Nanobody designs against the Clp protease adaptor ClpS

Target, ATP-dependent Clp protease adaptor ClpS from an Armatimonadota bacterium: MSVAEMRTGTATDERQDTGTDAGLTLPRKVVLHNCSCHTFQQVIVALVKSLNMSTDQAEQLAWMVHLTGAAVVYEGDVERCELIASQIEAWAGPGSTGLPLKVTVEE

Starting nanobody, numbered sequentially along the chain: QVQLVESGGGLVQAGGSLRLSCAASGSISLIIGVGWYRQAPGKERELVAAIISSGGRTYYADSVKGRFTISRDNAKNTVYLQMNSLKPEDTAVYYCAAYTLDSVAPYWGQGTQVTVSS

Computed backbone of the complex, before any changes:
């Protein structure tokens, strides 16, 4: 089980970083983290609404997050990643603890 | 609202086989996946295998791939773990866990002991 499999499953872009300007155009990753605070239904709805993926794809990603701790759900430019992360948090709503779903934008 | 009962544990020689069963009852229509976990003395509980309702996809820990097989019989509401080529390192209490669409925590069974003698 590895994060590498998730990168190939959720992003197909093989752009190679080659310099300092590559840091400004470096693809970012939207990473969904496991918590014991949201139901599968909440996570699935958030992924479907934010990324227009099928419910089957969303369920598979939710399971990957649950079973392995985290999953990359999107890879692209930083502005798009930040928008998607914000949408995921908004659609998922507060969890059982009142906290938002843990979604990060990572390099 | 989901009750799980494990069975099939016992004492077996290394190289042998056992089949564990996890029978579900109650509000079973909301179950979206079942996992088998194990916990050896002094160790943390670890996921061994899982079977997911969508497409019947399965997951296996690296330590059991090729030796263990998880399967489901929907008519009996039972998930099985076929354990082949057992090793002393597989000795543990095995628990099933059922995940439902609308709950944050899984439902746990009481556990069944598997002991593999060398």
């Amino acid at each position: 089980m590895s994060v590498a499999e998730m990168r190939t499953g959720t992003a197909t872009d093989e752009r190679q970083d080659t310099g300092t300007d590559a840091g400004l155009t470096l693809p970012r990753k939207v990473v969904l983290h496991n918590c014991s605070c949201h139901t599968f239904q909440q996570v699935i709805v958030a992924l479907v609404k934010s990324l227009n993926m099928s419910t089957d794809q969303a369920e598979q990603l939710a399971w990957m997050v649950h079973l392995t701790g985290a999953a990359v759900v999107y890879e692209g430019d930083v502005e798009r990643c930040e928008l998607i992360a914000s949408q995921i948090e908004a659609w998922a709503g507060p969890g059982s603890t009142g906290l938002p779903l843990k979604v990060t934008v990572e390099e | 609202q989901v009750q799980l009962v494990e069975s099939g544990g016992g004492l077996v020689q290394a190289g042998g086989s056992l089949r564990l069963s996890c029978a579900a009852s109650g509000s079973i229509s909301l179950i979206i996946g079942v996992g088998w976990y194990r916990q050896a003395p002094g160790k943390e509980r670890e996921l061994v295998a899982a079977i997911i309702s969508s497409g019947g996809r399965t997951y296996y820990a690296d330590s059991v791939k090729g030796r263990f097989t998880i399967s489901r019989d929907n008519a009996k509401n039972t998930v099985y773990l076929q354990m082949n080529s057992l090793k002393p390192e597989d000795t543990a209490v095995y628990y099933c866990a059922a995940y439902t669409l609308d709950s944050v925590a899984p439902y746990w069974g009481q556990g069944t002991q598997v002991t593999v003698s060398s």

Every structure and binding outcome here is a computer prediction, and none has been measured.

1. What does Y99T+V104Y do to the starting design? Prediction: a loss in binding. In the binder's CDR3, Tyr99 lies against the target's Phe40, Trp63 and His66 and hydrogen-bonds to His66, while Val104 rests on the target loop from Ser36 to Thr39. The new design has no reliable pose. Threonine may be too small to replace the ring, or tyrosine too bulky for the loop. The starting design remains the running best.

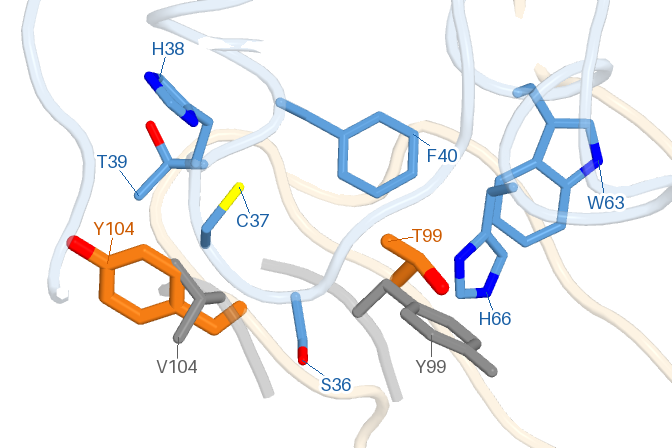
Y99T+V104Y near target Ser36 to Phe40, Trp63 and His66, with old side chains gray, new ones orange and target residues blue. The close-ups each come from a single predicted structure, whose polar contacts are dashed; the text follows the consensus of the predictions, so the two can differ.

2. How does I52Q+Y59W, in CDR2, compare? Prediction: the design is expected to be a stronger binder. Gln52 meets the target's Trp63 as isoleucine did. Trp59 keeps tyrosine's contact with target Leu67 but leaves Met1, and the binder's Ile32 trades target Trp63 for Glu59. The broader ring may cover Leu67 better, though the contacts do not show which replacement helps. Both enter the running best.

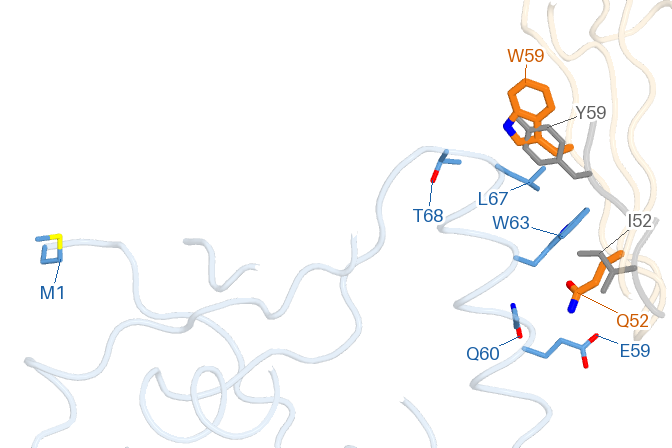
I52Q+Y59W with target Met1, Trp63 and Leu67.

3. What follows from Y99W+L101A? Prediction: a large loss, with no dependable pose. In the running best, Leu101 of CDR3 touches the target's Gln41, and its backbone hydrogen-bonds to those of Phe40 and Gln41. Alanine removes most of that side chain, while tryptophan may crowd the space Tyr99 fills among the target's rings. Neither is kept.

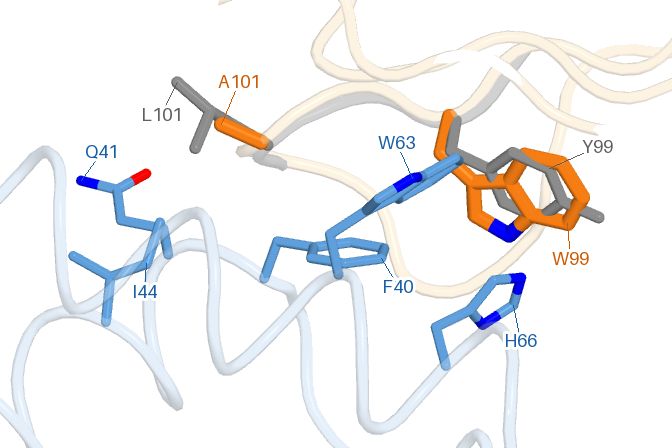
Y99W+L101A with target Phe40, Gln41, Trp63 and His66.

4. And Q52A+V104S? Prediction: this design binds more weakly. Ala52 still reaches the target's Trp63. Ser104 hydrogen-bonds to the backbone of target Ser36 and touches His38, but gives up valine's packing on Ser36, Cys37 and Thr39. The binder's Leu101 also loses its packing on Gln41. The new bond apparently does not repay the lost contact, and the running best stands.

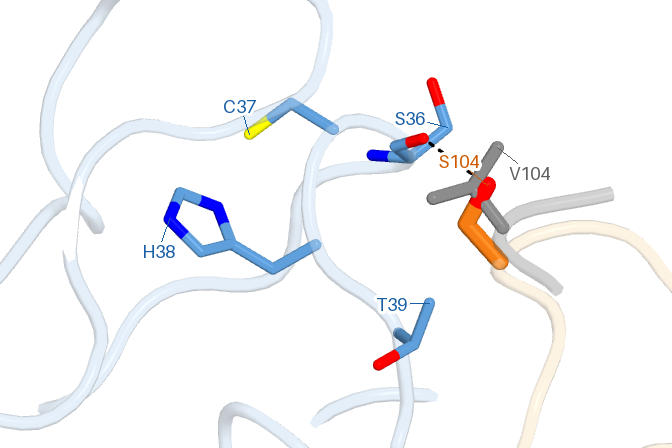
V104S beside target Ser36, Cys37, His38 and Thr39.

5. Where does Y99F+S103D leave the design? Prediction: binding is about unchanged. Phe99 packs on the target's Phe40, Trp63 and His66 just as tyrosine does, without the hydrogen bond to His66. Asp103, like serine, only grazes target Thr39. This suggests that the ring at 99 matters more than its hydroxyl. The pair is not carried forward.

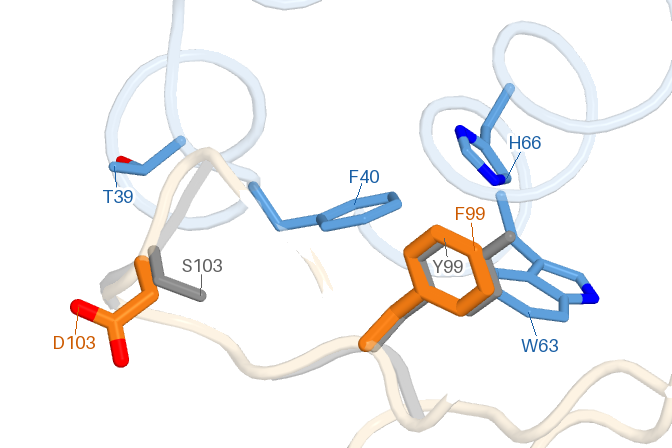
Y99F+S103D with target Thr39, Phe40, Trp63 and His66.

6. What comes of I32R+L101K? Prediction: a much weaker binder. Ile32, in CDR1, lies against the target's Phe40 and Glu59, and Leu101 sits beside Phe40 and Gln41. With both replaced, no convincing pose emerges. Two long, charged side chains are plausibly poor substitutes for hydrocarbon around Phe40, even with a glutamate nearby. Both are dropped.

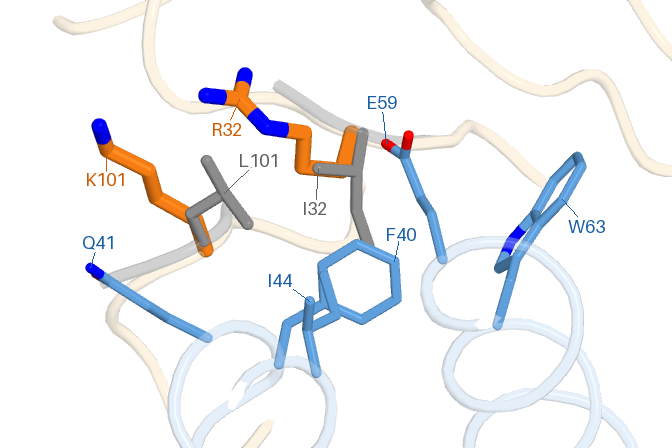
I32R+L101K with target Phe40, Gln41 and Glu59.

7. How does G33D+D102N fare? Prediction: a gain in binding. Gly33 of CDR1 hardly reaches the target's Trp63, whereas Asp33 packs on it and hydrogen-bonds to both Trp63 and His66, whose ring NH groups suit a carboxylate. Asn102 stays peripheral, like the aspartate before it. Elsewhere, the binder's Ser54 gains a hydrogen bond to target Glu59 and Arg57 settles on Trp63, while Ile32, Ala50 and Tyr99 lose contact with target Glu59, Leu67 and Trp63 respectively. Asp33 looks the likelier cause, but it is not tested alone. This becomes the running best.

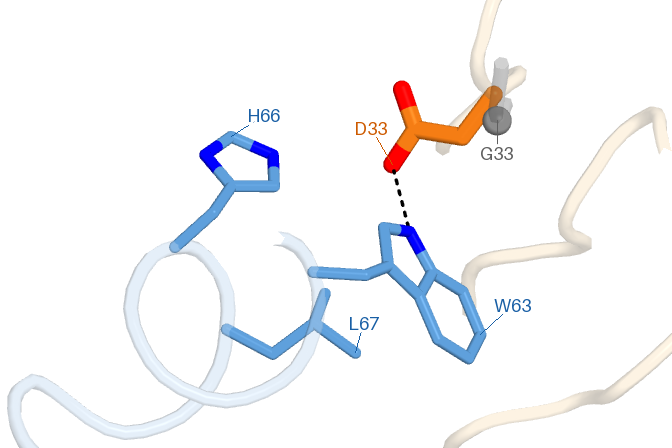
G33D with target Trp63, His66 and Leu67.

8. What is the effect of R57S+L101F? Prediction: the design binds far more weakly, and its pose is uncertain. Serine is too short to copy the way Arg57, in CDR2, lies against the target's Trp63. Phenylalanine puts a rigid ring where Leu101 meets target Phe40 and Gln41. This pair alone cannot separate the two effects, and neither replacement is retained.

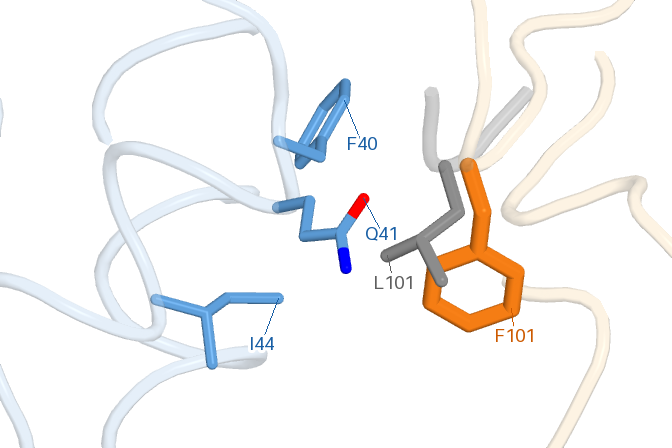
L101F overlaid on the earlier design's pose, with target Phe40, Gln41 and Ile44.

9. What about I32V+T58G? Prediction: a large loss. The binder's Ile32 packs on target Phe40, while Thr58 only brushes Trp63, and the new design finds no trustworthy pose. Valine's shorter side chain may fall short of Phe40, or glycine may loosen the strand carrying the binder's Arg57 and Trp59. The running best is unchanged.

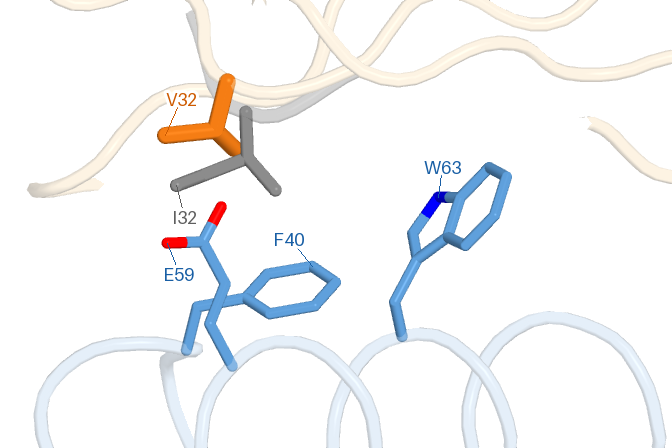
I32V overlaid on the earlier design's pose, with target Phe40, Glu59 and Trp63.

10. What does D33E+I51T bring? Prediction: a weaker binder. Glu33 keeps aspartate's hydrogen bonds to the target's Trp63 and His66 and its packing on Trp63. Position 51 has only a glancing contact with Trp63 either way. The contacts do not explain the loss, though a longer acid might fit less comfortably, or threonine might support CDR2 less well. Asp33 and Ile51 stay.

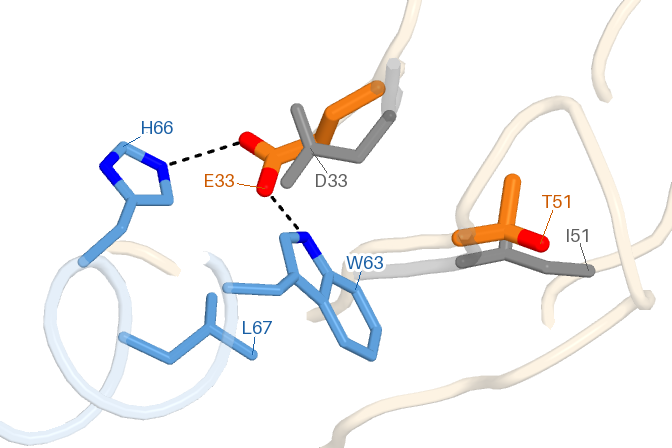
D33E+I51T with target Trp63, His66 and Leu67.

11. How does R57T+Y99W turn out? Prediction: much weaker binding, without a credible pose. The design gives up Arg57's contact with the target's Trp63 and enlarges the ring that meets target Phe40 and His66. Shortening 57 and placing tryptophan at 99 have each accompanied a large loss before, so both are suspect. Neither is adopted.

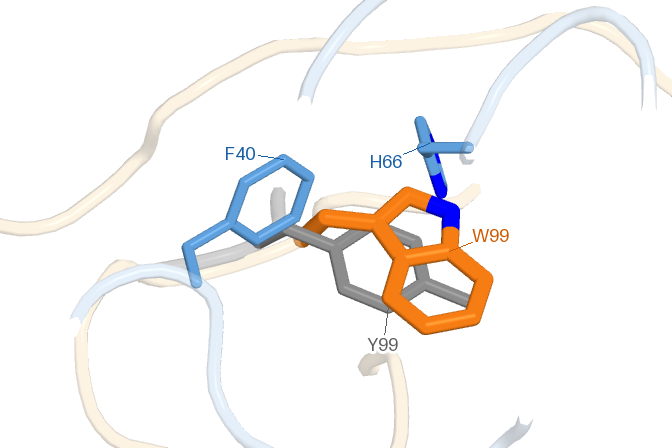
Y99W with target Phe40 and His66.

12. What happens with S54R+G55L? Prediction: the design binds more tightly. In CDR2, Ser54 offers a hydrogen bond to the target's Glu59, whereas Arg54 forms salt bridges with both Asp56 and Glu59. Leu55 lightly touches target Asp56 and Gln60, where glycine has no lasting contact. Matching a positive charge to this acidic stretch of helix is the likely explanation, although leucine may contribute. Both join the running best.

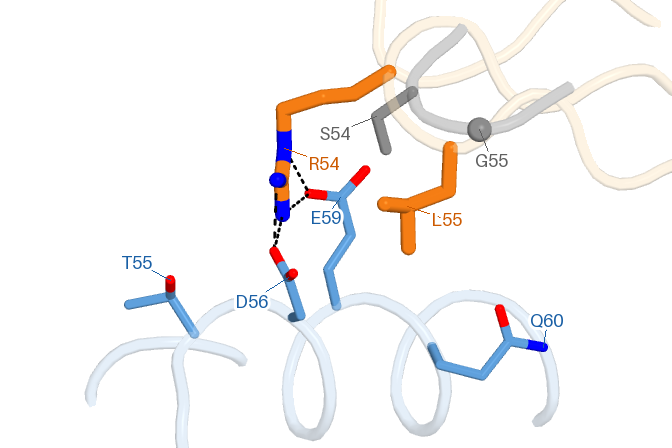
S54R+G55L with target Asp56, Glu59 and Gln60.

13. What does V34I+V104I do? Prediction: essentially no change in binding. Position 34 in CDR1 makes no consistent contact with the target in either form. Ile104 rests on target Cys37, His38 and Thr39, exactly as valine does. The loop seems to accept either branched hydrocarbon, and the running best keeps its valines.

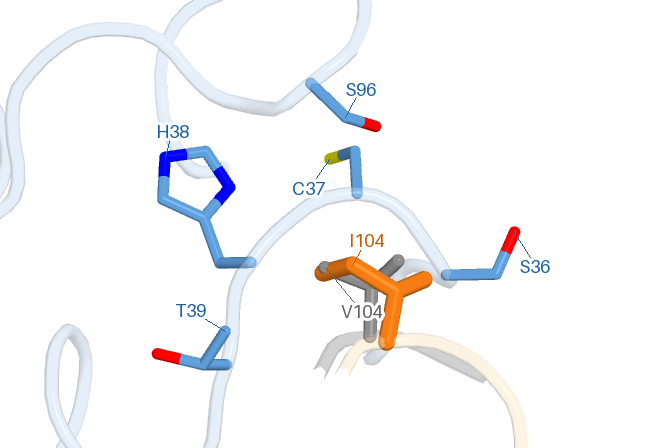
V104I beside target Cys37, His38 and Thr39.

14. How does Q52P+L101I compare? Prediction: a far weaker binder. Pro52 still touches the target's Trp63. Ile101 keeps leucine's contacts with Phe40 and Gln41, and adds packing on Ile44 and a backbone hydrogen bond to Phe40. In CDR2, however, Arg57 comes away from target Gln60 and Trp63, while Leu55 settles on Asp56 and Gln60. Proline may reshape that loop and displace Arg57, though isoleucine cannot be cleared. The pair is discarded.

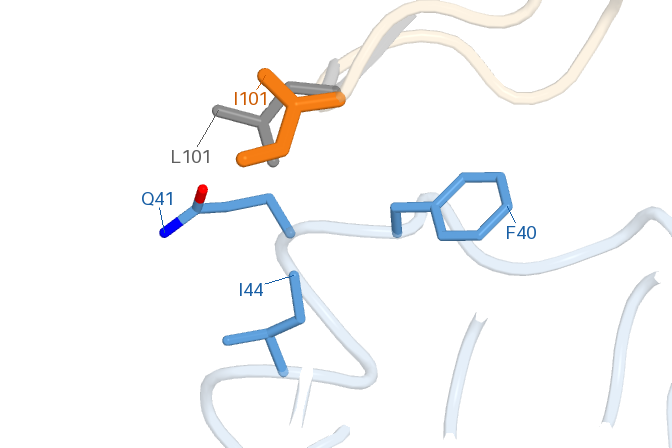
L101I with target Phe40, Gln41 and Ile44.

15. And R54K+T100G? Prediction: a loss in binding. Lys54 keeps the salt bridge to the target's Asp56 but misses Glu59, which arginine's broad, forked tip also reaches. Position 100 scarcely meets target Phe40 before or after. The missing bridge is a plausible cause, as is extra flexibility from glycine in CDR3. The running best holds.

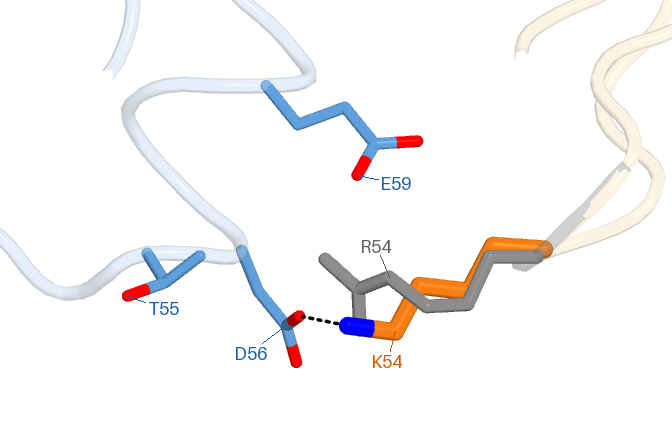
R54K with target Thr55, Asp56 and Glu59.

16. What results from L101R+N102H? Prediction: the design binds more weakly. Arg101 keeps the packing and backbone bond with the target's Gln41, and adds another hydrogen bond to it and a salt bridge to Glu59. His102 packs on Gln41, which asparagine only skims. Yet leucine's contact with target Phe40 is gone, and the added polar contacts may not make up for it. Neither replacement is kept.

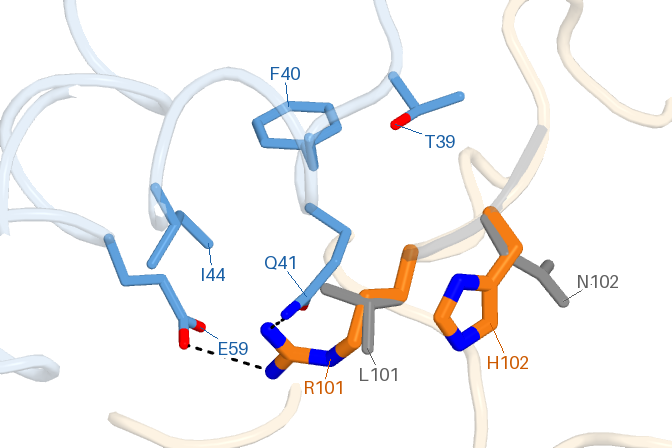
L101R+N102H with target Phe40, Gln41 and Glu59.

17. How does T58S+L101F fare? Prediction: binding stays about level. Ser58, like threonine, is barely in reach of the target's Trp63. Phe101 retains the packing and backbone bond with target Gln41 and exchanges Phe40 for Ile44, one hydrophobic partner for another. Phenylalanine can evidently be accommodated here, which points to R57S in design 8, although the surrounding sequence differs. The running best is retained.

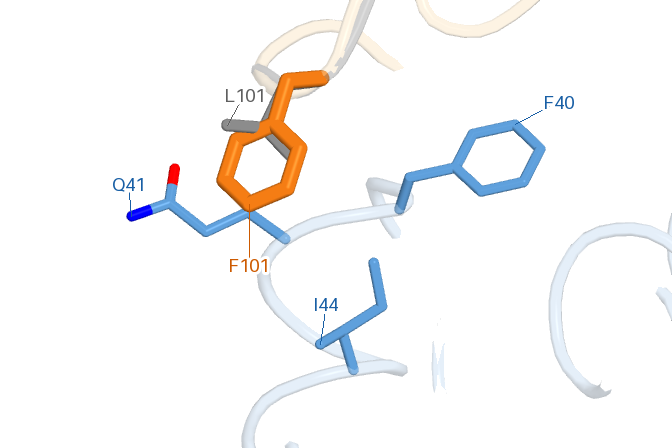
L101F with target Phe40, Gln41 and Ile44.

The best design overall is design 12, carrying G33D+I52Q+S54R+G55L+Y59W+D102N. It is expected to be a much stronger binder than the start, with moderate confidence in its modelled interface.

Final sequence: QVQLVESGGGLVQAGGSLRLSCAASGSISLIIDVGWYRQAPGKERELVAAIQSRLGRTWYADSVKGRFTISRDNAKNTVYLQMNSLKPEDTAVYYCAAYTLNSVAPYWGQGTQVTVSS

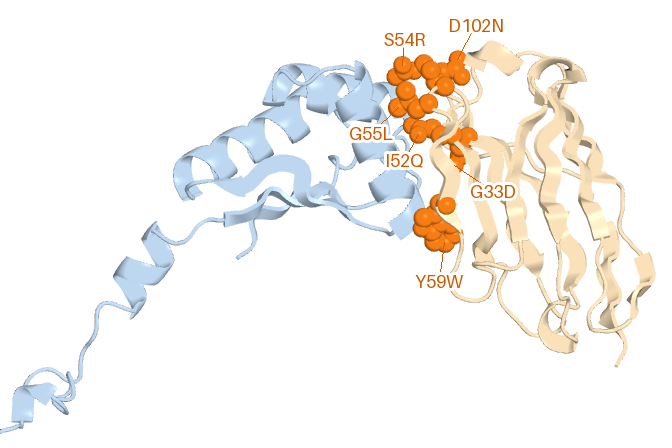
The whole final complex, with the target pale blue, the binder pale orange and side chains that differ from the start as orange spheres.

What does this target want from a binder? The predictions favor hydrophobic cover around the target's Phe40: isoleucine at binder position 32, tyrosine or phenylalanine at 99, and leucine at 101, whose backbone bonds to target Gln41. Phenylalanine also seems acceptable at 101. Valine or isoleucine at 104 suits the target loop from Cys37 to Thr39.

Along the target helix from Asp56 to Leu67, they favor specific partners. The binder's Asp33 hydrogen-bonds to Trp63 and His66, and its Arg54 bridges Asp56 and Glu59. Gln52 and Arg57 lie against target Trp63, with Arg57 also reaching Gln60, and the binder's Trp59 covers Leu67.

The predictions disfavor designs with a short side chain at 57, threonine or tryptophan at 99, alanine or a positive charge at 101, serine or tyrosine at 104, alanine or proline at 52, or glycine at 58 or 100. Even the conservative I32V, D33E and R54K appear in predicted losses. Because replacements come in pairs, these cautions are inferences, but they suggest that added polar contacts help most when the existing hydrophobic packing is largely preserved.